Mutating a nanobody against an archaeal protein

The target is a pyridoxamine 5'-phosphate oxidase N-terminal domain-containing protein from a Candidatus Bathyarchaeota archaeon: MNHKSVELQEIWKYLDGEPHVFLATVDVDQPRVRPVTLIHLKEKLYVTAGSNDAKVKQIKQNSKTEFCLLLEKDERKGTVRAECIAQIVEDKDVKADVFNNISFAKEFWKSPDDPNYTVIKLKPISFEYMKPETIEAVKIEV

The starting binder is a 113-residue nanobody: EVQLVESGGGVVQPGGSLRLSCVASRIIFSFDQMAWYRQTPGNQRDWLATIIIGDWTFYADSVKGRFTVSRDNAKNTVYLQMNSLRPEDTALYYCRDEENKYWGQGTLVTVSS

Predicted starting complex, target first:
């Protein structure tokens, strides 16, 4: 548990700073993947989207998702993969909080009340973490 | 309901340059993954270049080193800078929103002496 806590702390730190991740969704029985900006606020994970985006429709039909973040530290490569359950955020206070705490929202939406503004919450079930310093992956249940 | 409009096509001599623009006409959220394709008559559309969020770019071998894709999020615009143009680059050029699978109407590029 304690060494898992150290790795989990490292993972959360890598998820700071609005990293670009590859998010997988399921379109009926077809996997789909695209890059997204991951938003990390107090160990909660979000993605913003246009309300009519394909990924929003897909998540409404199947909440199972996964993302992959590529890591680089001192020229060494690693990954964080996260199995997640996705939910469309309905709580307007949460939507406003996300809107007001990210660097890019106003480039795309005028306000958190914009009908085209959708927030997806990603609840991680587990992480698979390959540290940049090692070739061994560590699985962490959350 | 059309969301993408290309422009900047025209007639240019071999070795010349053109810059194409693709403007999202309204509320296209983030440009997760945008691409450029081209098409000659009777053929499928050929992928040329992709730009994803974070400004990572990818190119087909046929255009690598000659074409550059870029974006300006404030203008909802993706660009294709085409240099060292050749007659075989003559085509109708399209941008595509890969997340939502929208196509623009295309802009014609003709490379001829």
């Amino acid at each position: 548990m304690n060494h898992k806590s150290v790795e989990l702390q490292e993972i959360w730190k890598y998820l700071d700073g609005e990293p670009h991740v590859f998010l997988a969704t399921v379109d009926v029985d077809q996997p789909r993947v695209r890059p997204v900006t991951l938003i990390h606020l107090k160990e909660k994970l979000y993605v913003t989207a246009g309300s009519n985006d394909a990924k929003v429709k897909q998540i409404k039909q199947n909440s199972k998702t996964e993302f992959c973040l590529l890591l680089e530290k001192d020229e060494r490569k690693g990954t964080v993969r996260a199995e997640c359950i996705a939910q469309i955020v309905e709580d307007k206070d949460v939507k406003a909080d996300v809107f007001n705490n990210i660097s890019f929202a106003k480039e795309f939406w005028k306000s958190p009340d914009d009908p085209n503004y959708t927030v997806i919450k990603l609840k991680p079930i587990s992480f698979e973490y390959m540290k940049p310093e090692t070739i061994e992956a560590v699985k962490i249940e959350v | 309901e059309v969301q993408l409009v290309e422009s900047g096509g025209g007639v240019v001599q071999p070795g010349g340059s053109l810059r194409l623009s693709c403007v999202a006409s309204r509320i296209i959220f983030s440009f997760d993954q945008m691409a450029w394709y081209r098409q000659t008559p009777g053929n499928q559309r050929d992928w040329l270049a992709t730009i994803i969020i974070g400004d990572w770019t990818f190119y087909a071998d046929s255009v690598k080193g000659r074409f550059t894709v870029s974006r300006d999020n404030a203008k909802n615009t993706v660009y294709l800078q085409m240099n060292s143009l050749r007659p075989e680059d003559t085509a109708l050029y399209y941008c595509r929103d890969e997340e939502n699978k929208y196509w623009g109407q295309g802009t014609l590029v003709t490379v001829s002496s």

Numbering is sequential along each chain, not by antibody convention. Nothing here is measured: all structures and outcomes come from computational prediction.

The target site has a charged patch (Arg34, Asp53, Lys55), a strand surface (His20, Phe22, Pro35, Val36, Thr37) and an aromatic patch (Phe104, Phe108, Trp109). The binder's CDR3 loop meets the first and CDR2 the second, while CDR1 reaches both the aromatic and charged patches. Each variant is built on and compared with the current lead, initially the starting design. Mutations are always in the binder.

Problem: What does Ile53Asn + Glu99Tyr do?

Solution: Predicted binding is much weaker. Binder Glu99 forms salt bridges with target Arg34 and Lys55, which neutral tyrosine cannot, while asparagine replaces a hydrophobic side chain on the strand surface. Either loss could matter, and the variant has no reliable pose.

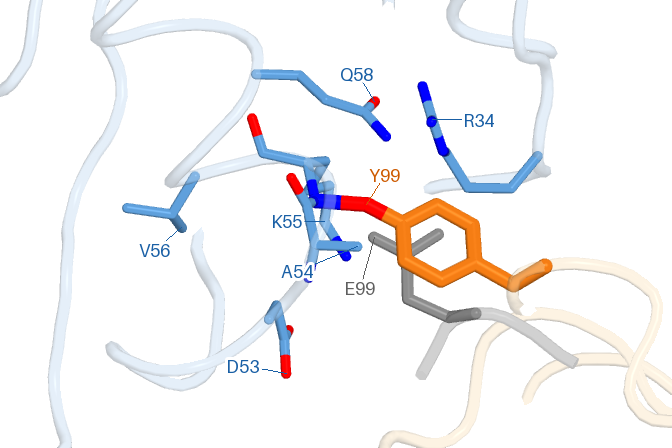
Glu99Tyr, with the old side chain gray, the new one orange, and target residues including Arg34 and Lys55 blue. Only one of the repeated predictions is pictured each time, with dashes for its possible hydrogen bonds; the discussion ignores those that don't recur across predictions.

Problem: How does Arg26Ser + Asn100Asp fare?

Solution: The modelled interface deteriorates. Binder Arg26 has no lasting contact, but Asn100 hydrogen-bonds to target Asp53 and the Ala54 backbone. The new contacts are uncertain, though aspartate plausibly repels target Asp53.

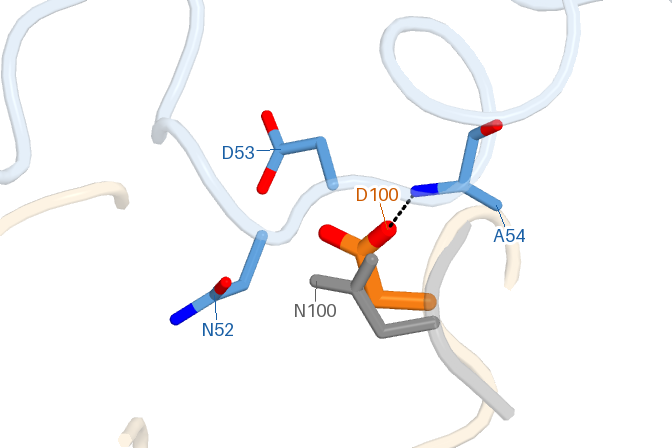
Asn100Asp beside target Asn52, Asp53 and Ala54.

Problem: What about Glu99Pro + Asn100Asp?

Solution: This pair is predicted to destabilize the complex greatly, leaving the binder's placement unclear. Besides its salt bridges, binder Glu99 hydrogen-bonds to the backbone of target Ala54 and Lys55. Proline's side chain can do neither and may distort the loop.

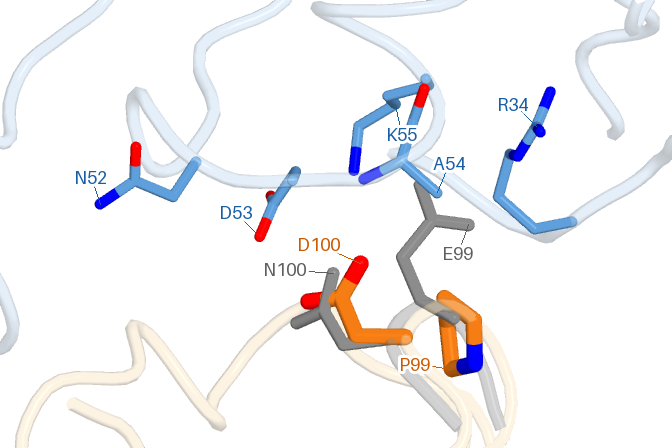
Glu99Pro + Asn100Asp overlaid on the lead's pose, near target Arg34, Asp53 and Lys55.

Problem: What follows from Phe29His + Gly54Leu?

Solution: Predicted binding is weaker. The original residues only graze target Phe108 and His20, respectively, and no dependable pose emerges, so contacts do not explain the result.

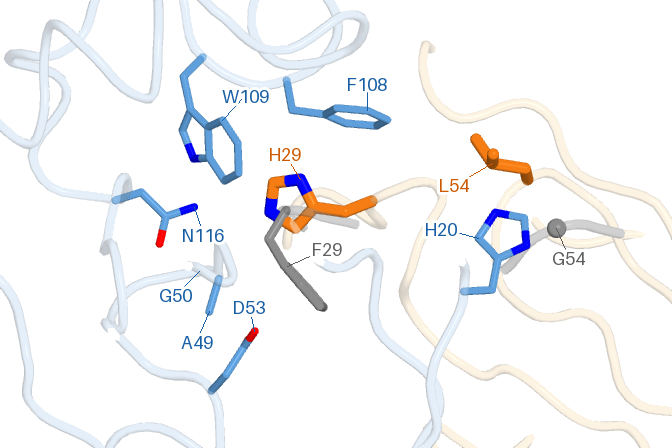
Phe29His + Gly54Leu with target His20, Phe108 and Trp109.

Problem: How does Ser30Asp + Ile53Glu + Gly54Pro compare?

Solution: The modelled interface deteriorates. Binder Ser30 rests against target Phe108, and binder Ile53 against target His20, Pro35, Val36 and Thr37. Burying acids there may be costly, although the new arrangement is unresolved and proline could also contribute.

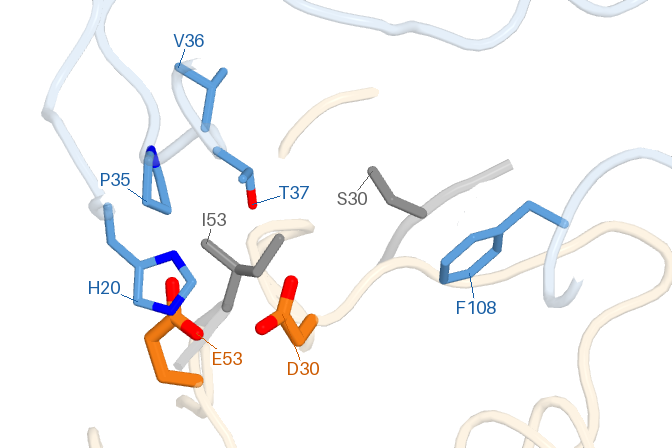
Ser30Asp + Ile53Glu overlaid on the lead's pose, near target His20, Pro35 and Phe108.

Problem: What happens with Ile28Lys + Asp32Ala + Gln33Arg?

Solution: Predicted binding is far weaker, with no settled pose. Alanine cannot keep binder Asp32's salt bridge to target Lys55. The other mutations put positive charges near nonpolar target Phe108 and Pro35, possibly compounding the loss.

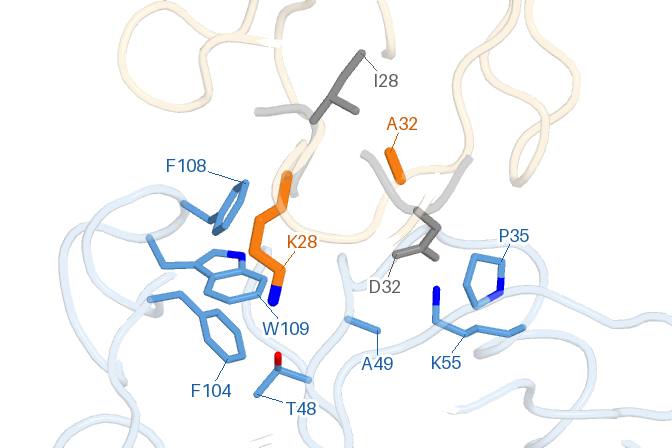
Ile28Lys + Asp32Ala overlaid on the lead's pose, near target Lys55 and Phe108.

Problem: What is the effect of Ile53Leu + Glu99Trp?

Solution: The modelled interface deteriorates sharply. Leucine retains the hydrophobic character facing the strand surface, so suspicion falls mainly on tryptophan, which offers target Arg34 and Lys55 no countercharge. Neither new side chain can be placed reliably.

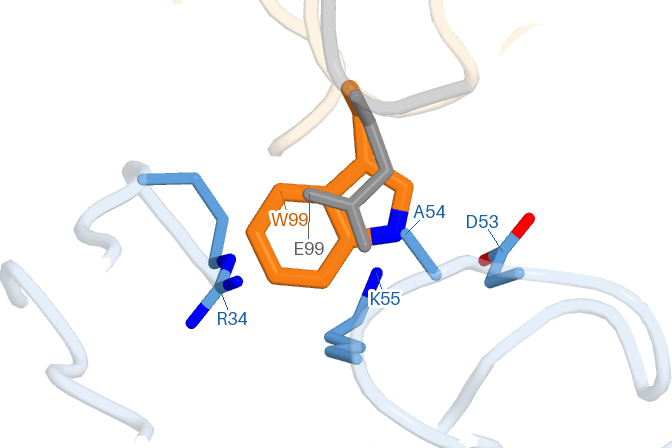
Glu99Trp overlaid on the lead's pose, near target Arg34 and Lys55.

Problem: How does Ile27Val + Asn100Gly fare?

Solution: It is predicted to destabilize the complex. Binder Ile27 only brushes target Asn116, whereas glycine removes a side chain hydrogen-bonding at the charged patch. That seems the likelier cause, though the resulting geometry is uncertain.

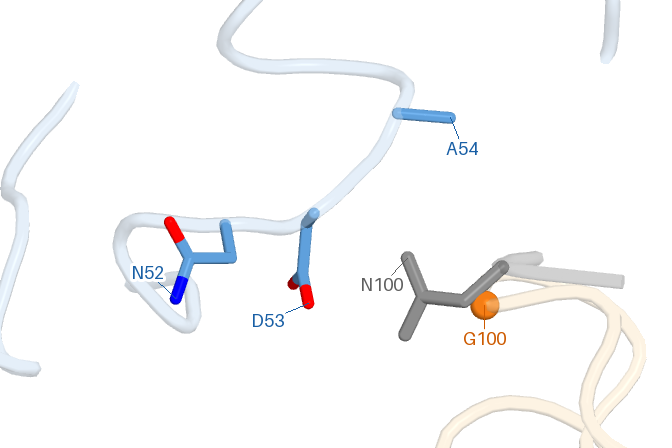
Asn100Gly beside target Asp53 and Ala54.

Problem: What does Ser30Tyr + Asn100Arg do?

Solution: Predicted binding is weaker. Tyrosine might in principle stack on target Phe108, and arginine pair with target Asp53, but no trustworthy pose supports either. They may fit poorly where smaller residues make the lead's contacts.

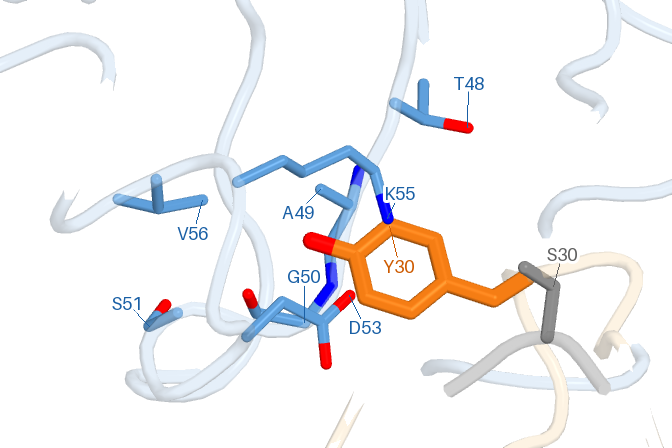
Ser30Tyr overlaid on the lead's pose, near target Ala49, Gly50 and Lys55.

Problem: What about Phe29Met + Asn100Asp?

Solution: The modelled interface deteriorates, and its contacts become uncertain. Methionine removes a ring lightly touching target Phe108, while aspartate again brings a potentially repulsive charge toward target Asp53.

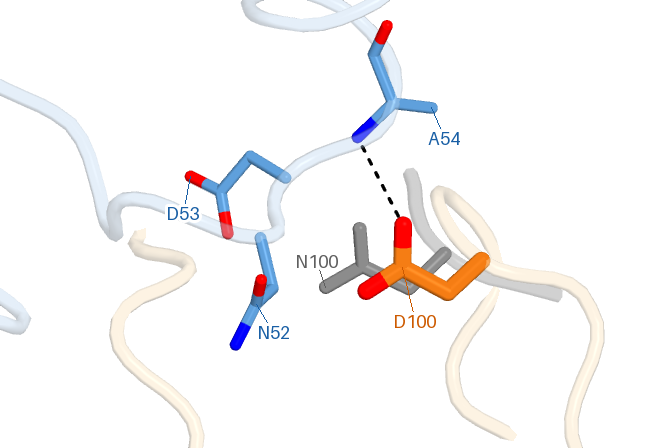
Asn100Asp with target Asn52, Asp53 and Ala54.

Problem: How does Ser30Leu + Glu99Trp compare?

Solution: Predicted binding is much weaker, without a clear pose. Leucine is chemically compatible with neighbouring target Phe108, so the lost salt bridges to target Arg34 and Lys55 are the more plausible explanation.

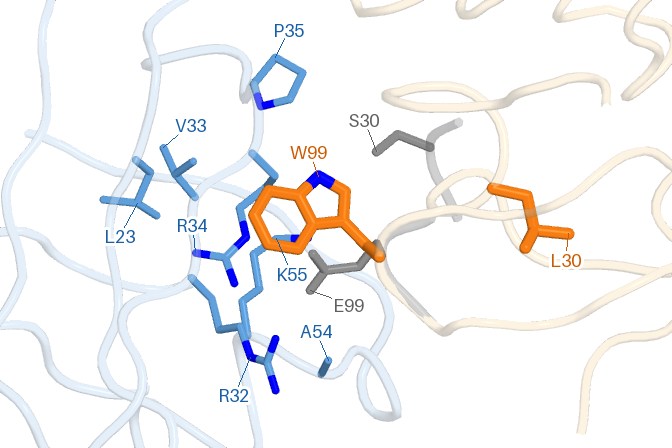
Ser30Leu + Glu99Trp overlaid on the lead's pose, near target Arg34, Pro35 and Lys55.

Problem: What follows from Phe31Leu + Gly54Tyr + Glu99Phe?

Solution: Together they are predicted to destabilize the complex severely. Binder Phe31 and Gly54 have only glancing contacts, whereas Glu99 has charge pairing and hydrogen bonds that a phenyl ring cannot reproduce. That loss probably dominates, though the new contacts are unknown.

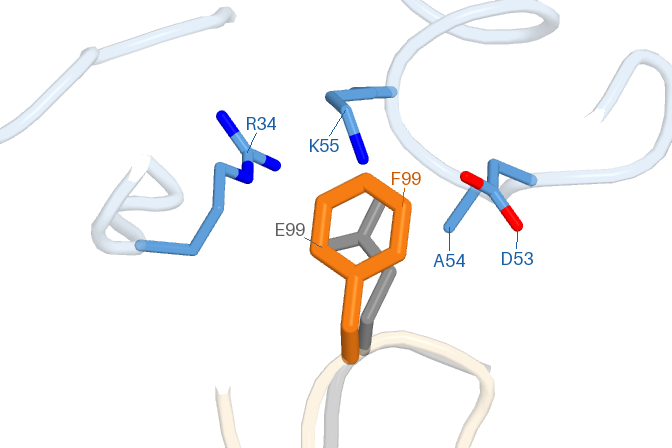
Glu99Phe overlaid on the lead's pose, near target Arg34 and Lys55.

Problem: What happens with Phe31Tyr + Asp32Glu?

Solution: The modelled interface improves, and this variant becomes the current lead. Binder Tyr31 packs against target Phe108, which the phenylalanine only skimmed, and binder Glu32 keeps the salt bridge to target Lys55. Binder Phe29 also gains contact with target Trp109. Fuller aromatic packing may explain the gain, but neither mutation is tested alone.

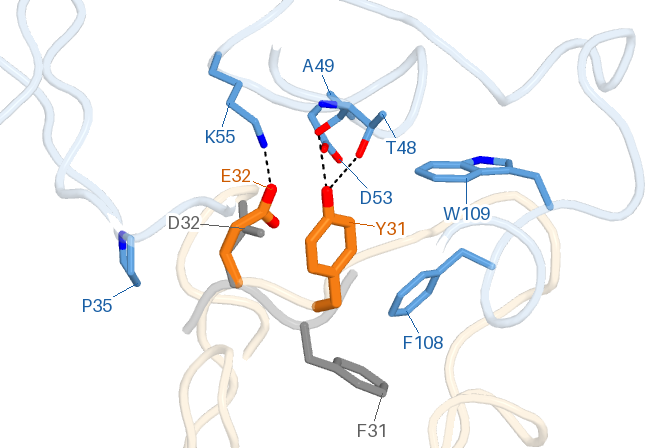
Phe31Tyr + Asp32Glu with target Lys55, Phe108 and Trp109.

Problem: What does Ile27Gln + Glu99Asp + Asn100Met do?

Solution: Predicted binding is far weaker than the new lead's, and placement is uncertain. Aspartate keeps the charge but may be too short to bridge target Arg34 and Lys55. Methionine also gives up asparagine's hydrogen-bonding amide, so length alone cannot be blamed.

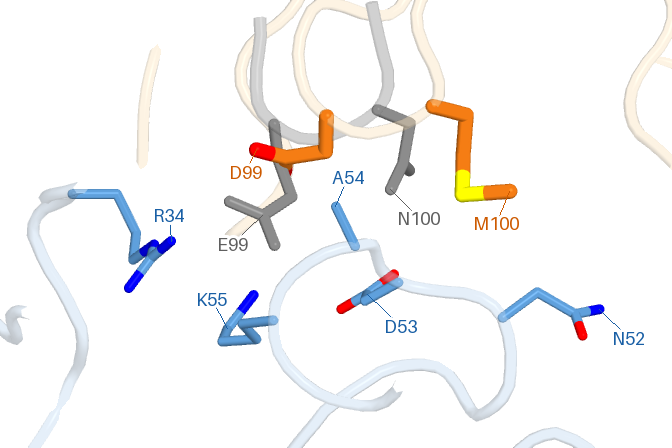
Glu99Asp + Asn100Met beside target Arg34, Asp53 and Lys55.

Problem: How does Phe29Ile + Glu99Lys fare?

Solution: The modelled interface deteriorates greatly, with no reliable arrangement. Lysine probably repels target Arg34 and Lys55, while isoleucine removes the ring lying against target Phe108 and Trp109.

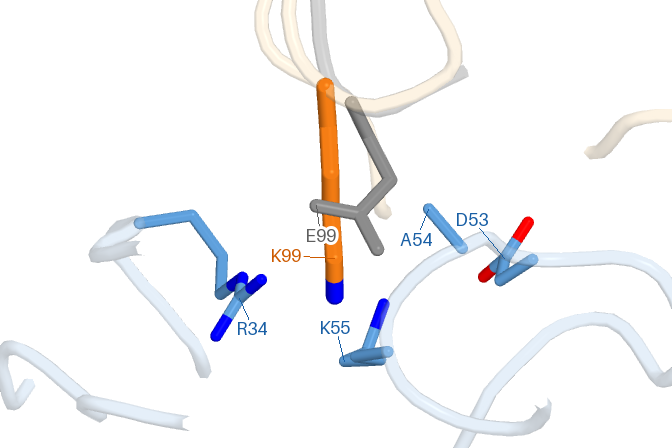
Glu99Lys overlaid on the lead's pose, near target Arg34 and Lys55.

Problem: What is the effect of Ile27Tyr + Ser30Ile + Glu32Asp?

Solution: The combination is predicted to stabilize the complex and becomes the current lead. Binder Tyr27 rests on target Asn116, previously just brushed. Binder Ile30 packs against target Phe108, where the preceding lead's serine has no steady contact, and the restored Asp32 still pairs with target Lys55. Binder Tyr31 also reaches target Phe104. This added packing apparently outweighs two losses: binder Ile53's contact with target Thr37 and binder Asn100's hydrogen bond to target Asp53.

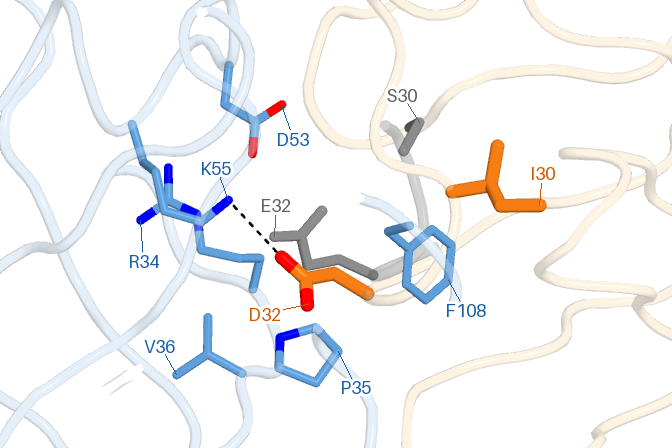
Ser30Ile + Glu32Asp with target Asp53, Lys55 and Phe108.

Problem: What about Ile52Met + Ile53Val?

Solution: Predicted binding is stronger, and both mutations are kept. Binder Met52 retains isoleucine's contact with target Pro35 and adds target Phe22, while the smaller binder Val53 still covers target His20, Pro35 and Val36. Methionine's longer, flexible side chain may suit this surface, though its contribution is not isolated.

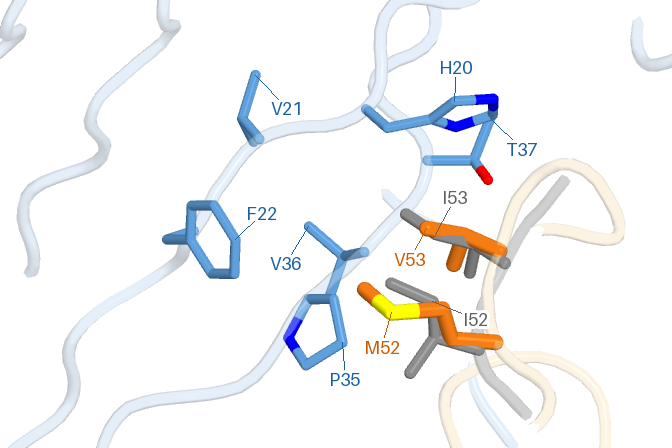
Ile52Met + Ile53Val with target His20, Phe22, Pro35 and Val36.

The best design carries Ile27Tyr + Ser30Ile + Phe31Tyr + Ile52Met + Ile53Val, and its predicted binding is much stronger than the starting design's: EVQLVESGGGVVQPGGSLRLSCVASRYIFIYDQMAWYRQTPGNQRDWLATIMVGDWTFYADSVKGRFTVSRDNAKNTVYLQMNSLRPEDTALYYCRDEENKYWGQGTLVTVSS

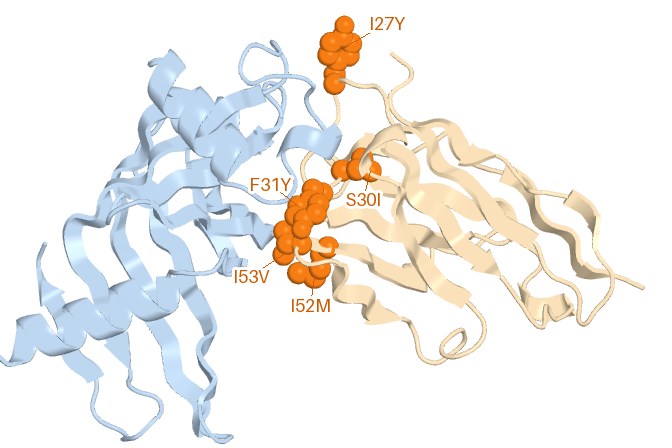
The final complex, with the target pale blue, the binder pale orange and side chains that differ from the start as orange spheres.

At the charged patch, the predictions favor binder Glu99, bridging target Arg34 and Lys55 and hydrogen-bonding to the target backbone. They also favor an acid at binder position 32, either aspartate or glutamate, for target Lys55, and binder Asn100 for the backbone of target Ala54.

Elsewhere they favor aromatic and hydrophobic packing. Binder Phe29, Ile30 and Tyr31 together cover target Phe104, Phe108 and Trp109, with binder Tyr27 against target Asn116. Nonpolar side chains at binder positions 52 and 53 suit the surface around target Pro35.

The predictions most clearly disfavor replacing binder Glu99: every variant that does so fares far worse, even with aspartate. Variants that replace binder Asn100 or Phe29, remove the acid at position 32 or make position 53 polar also lose ground. Because mutations always come in groups, these preferences for single positions remain inferences.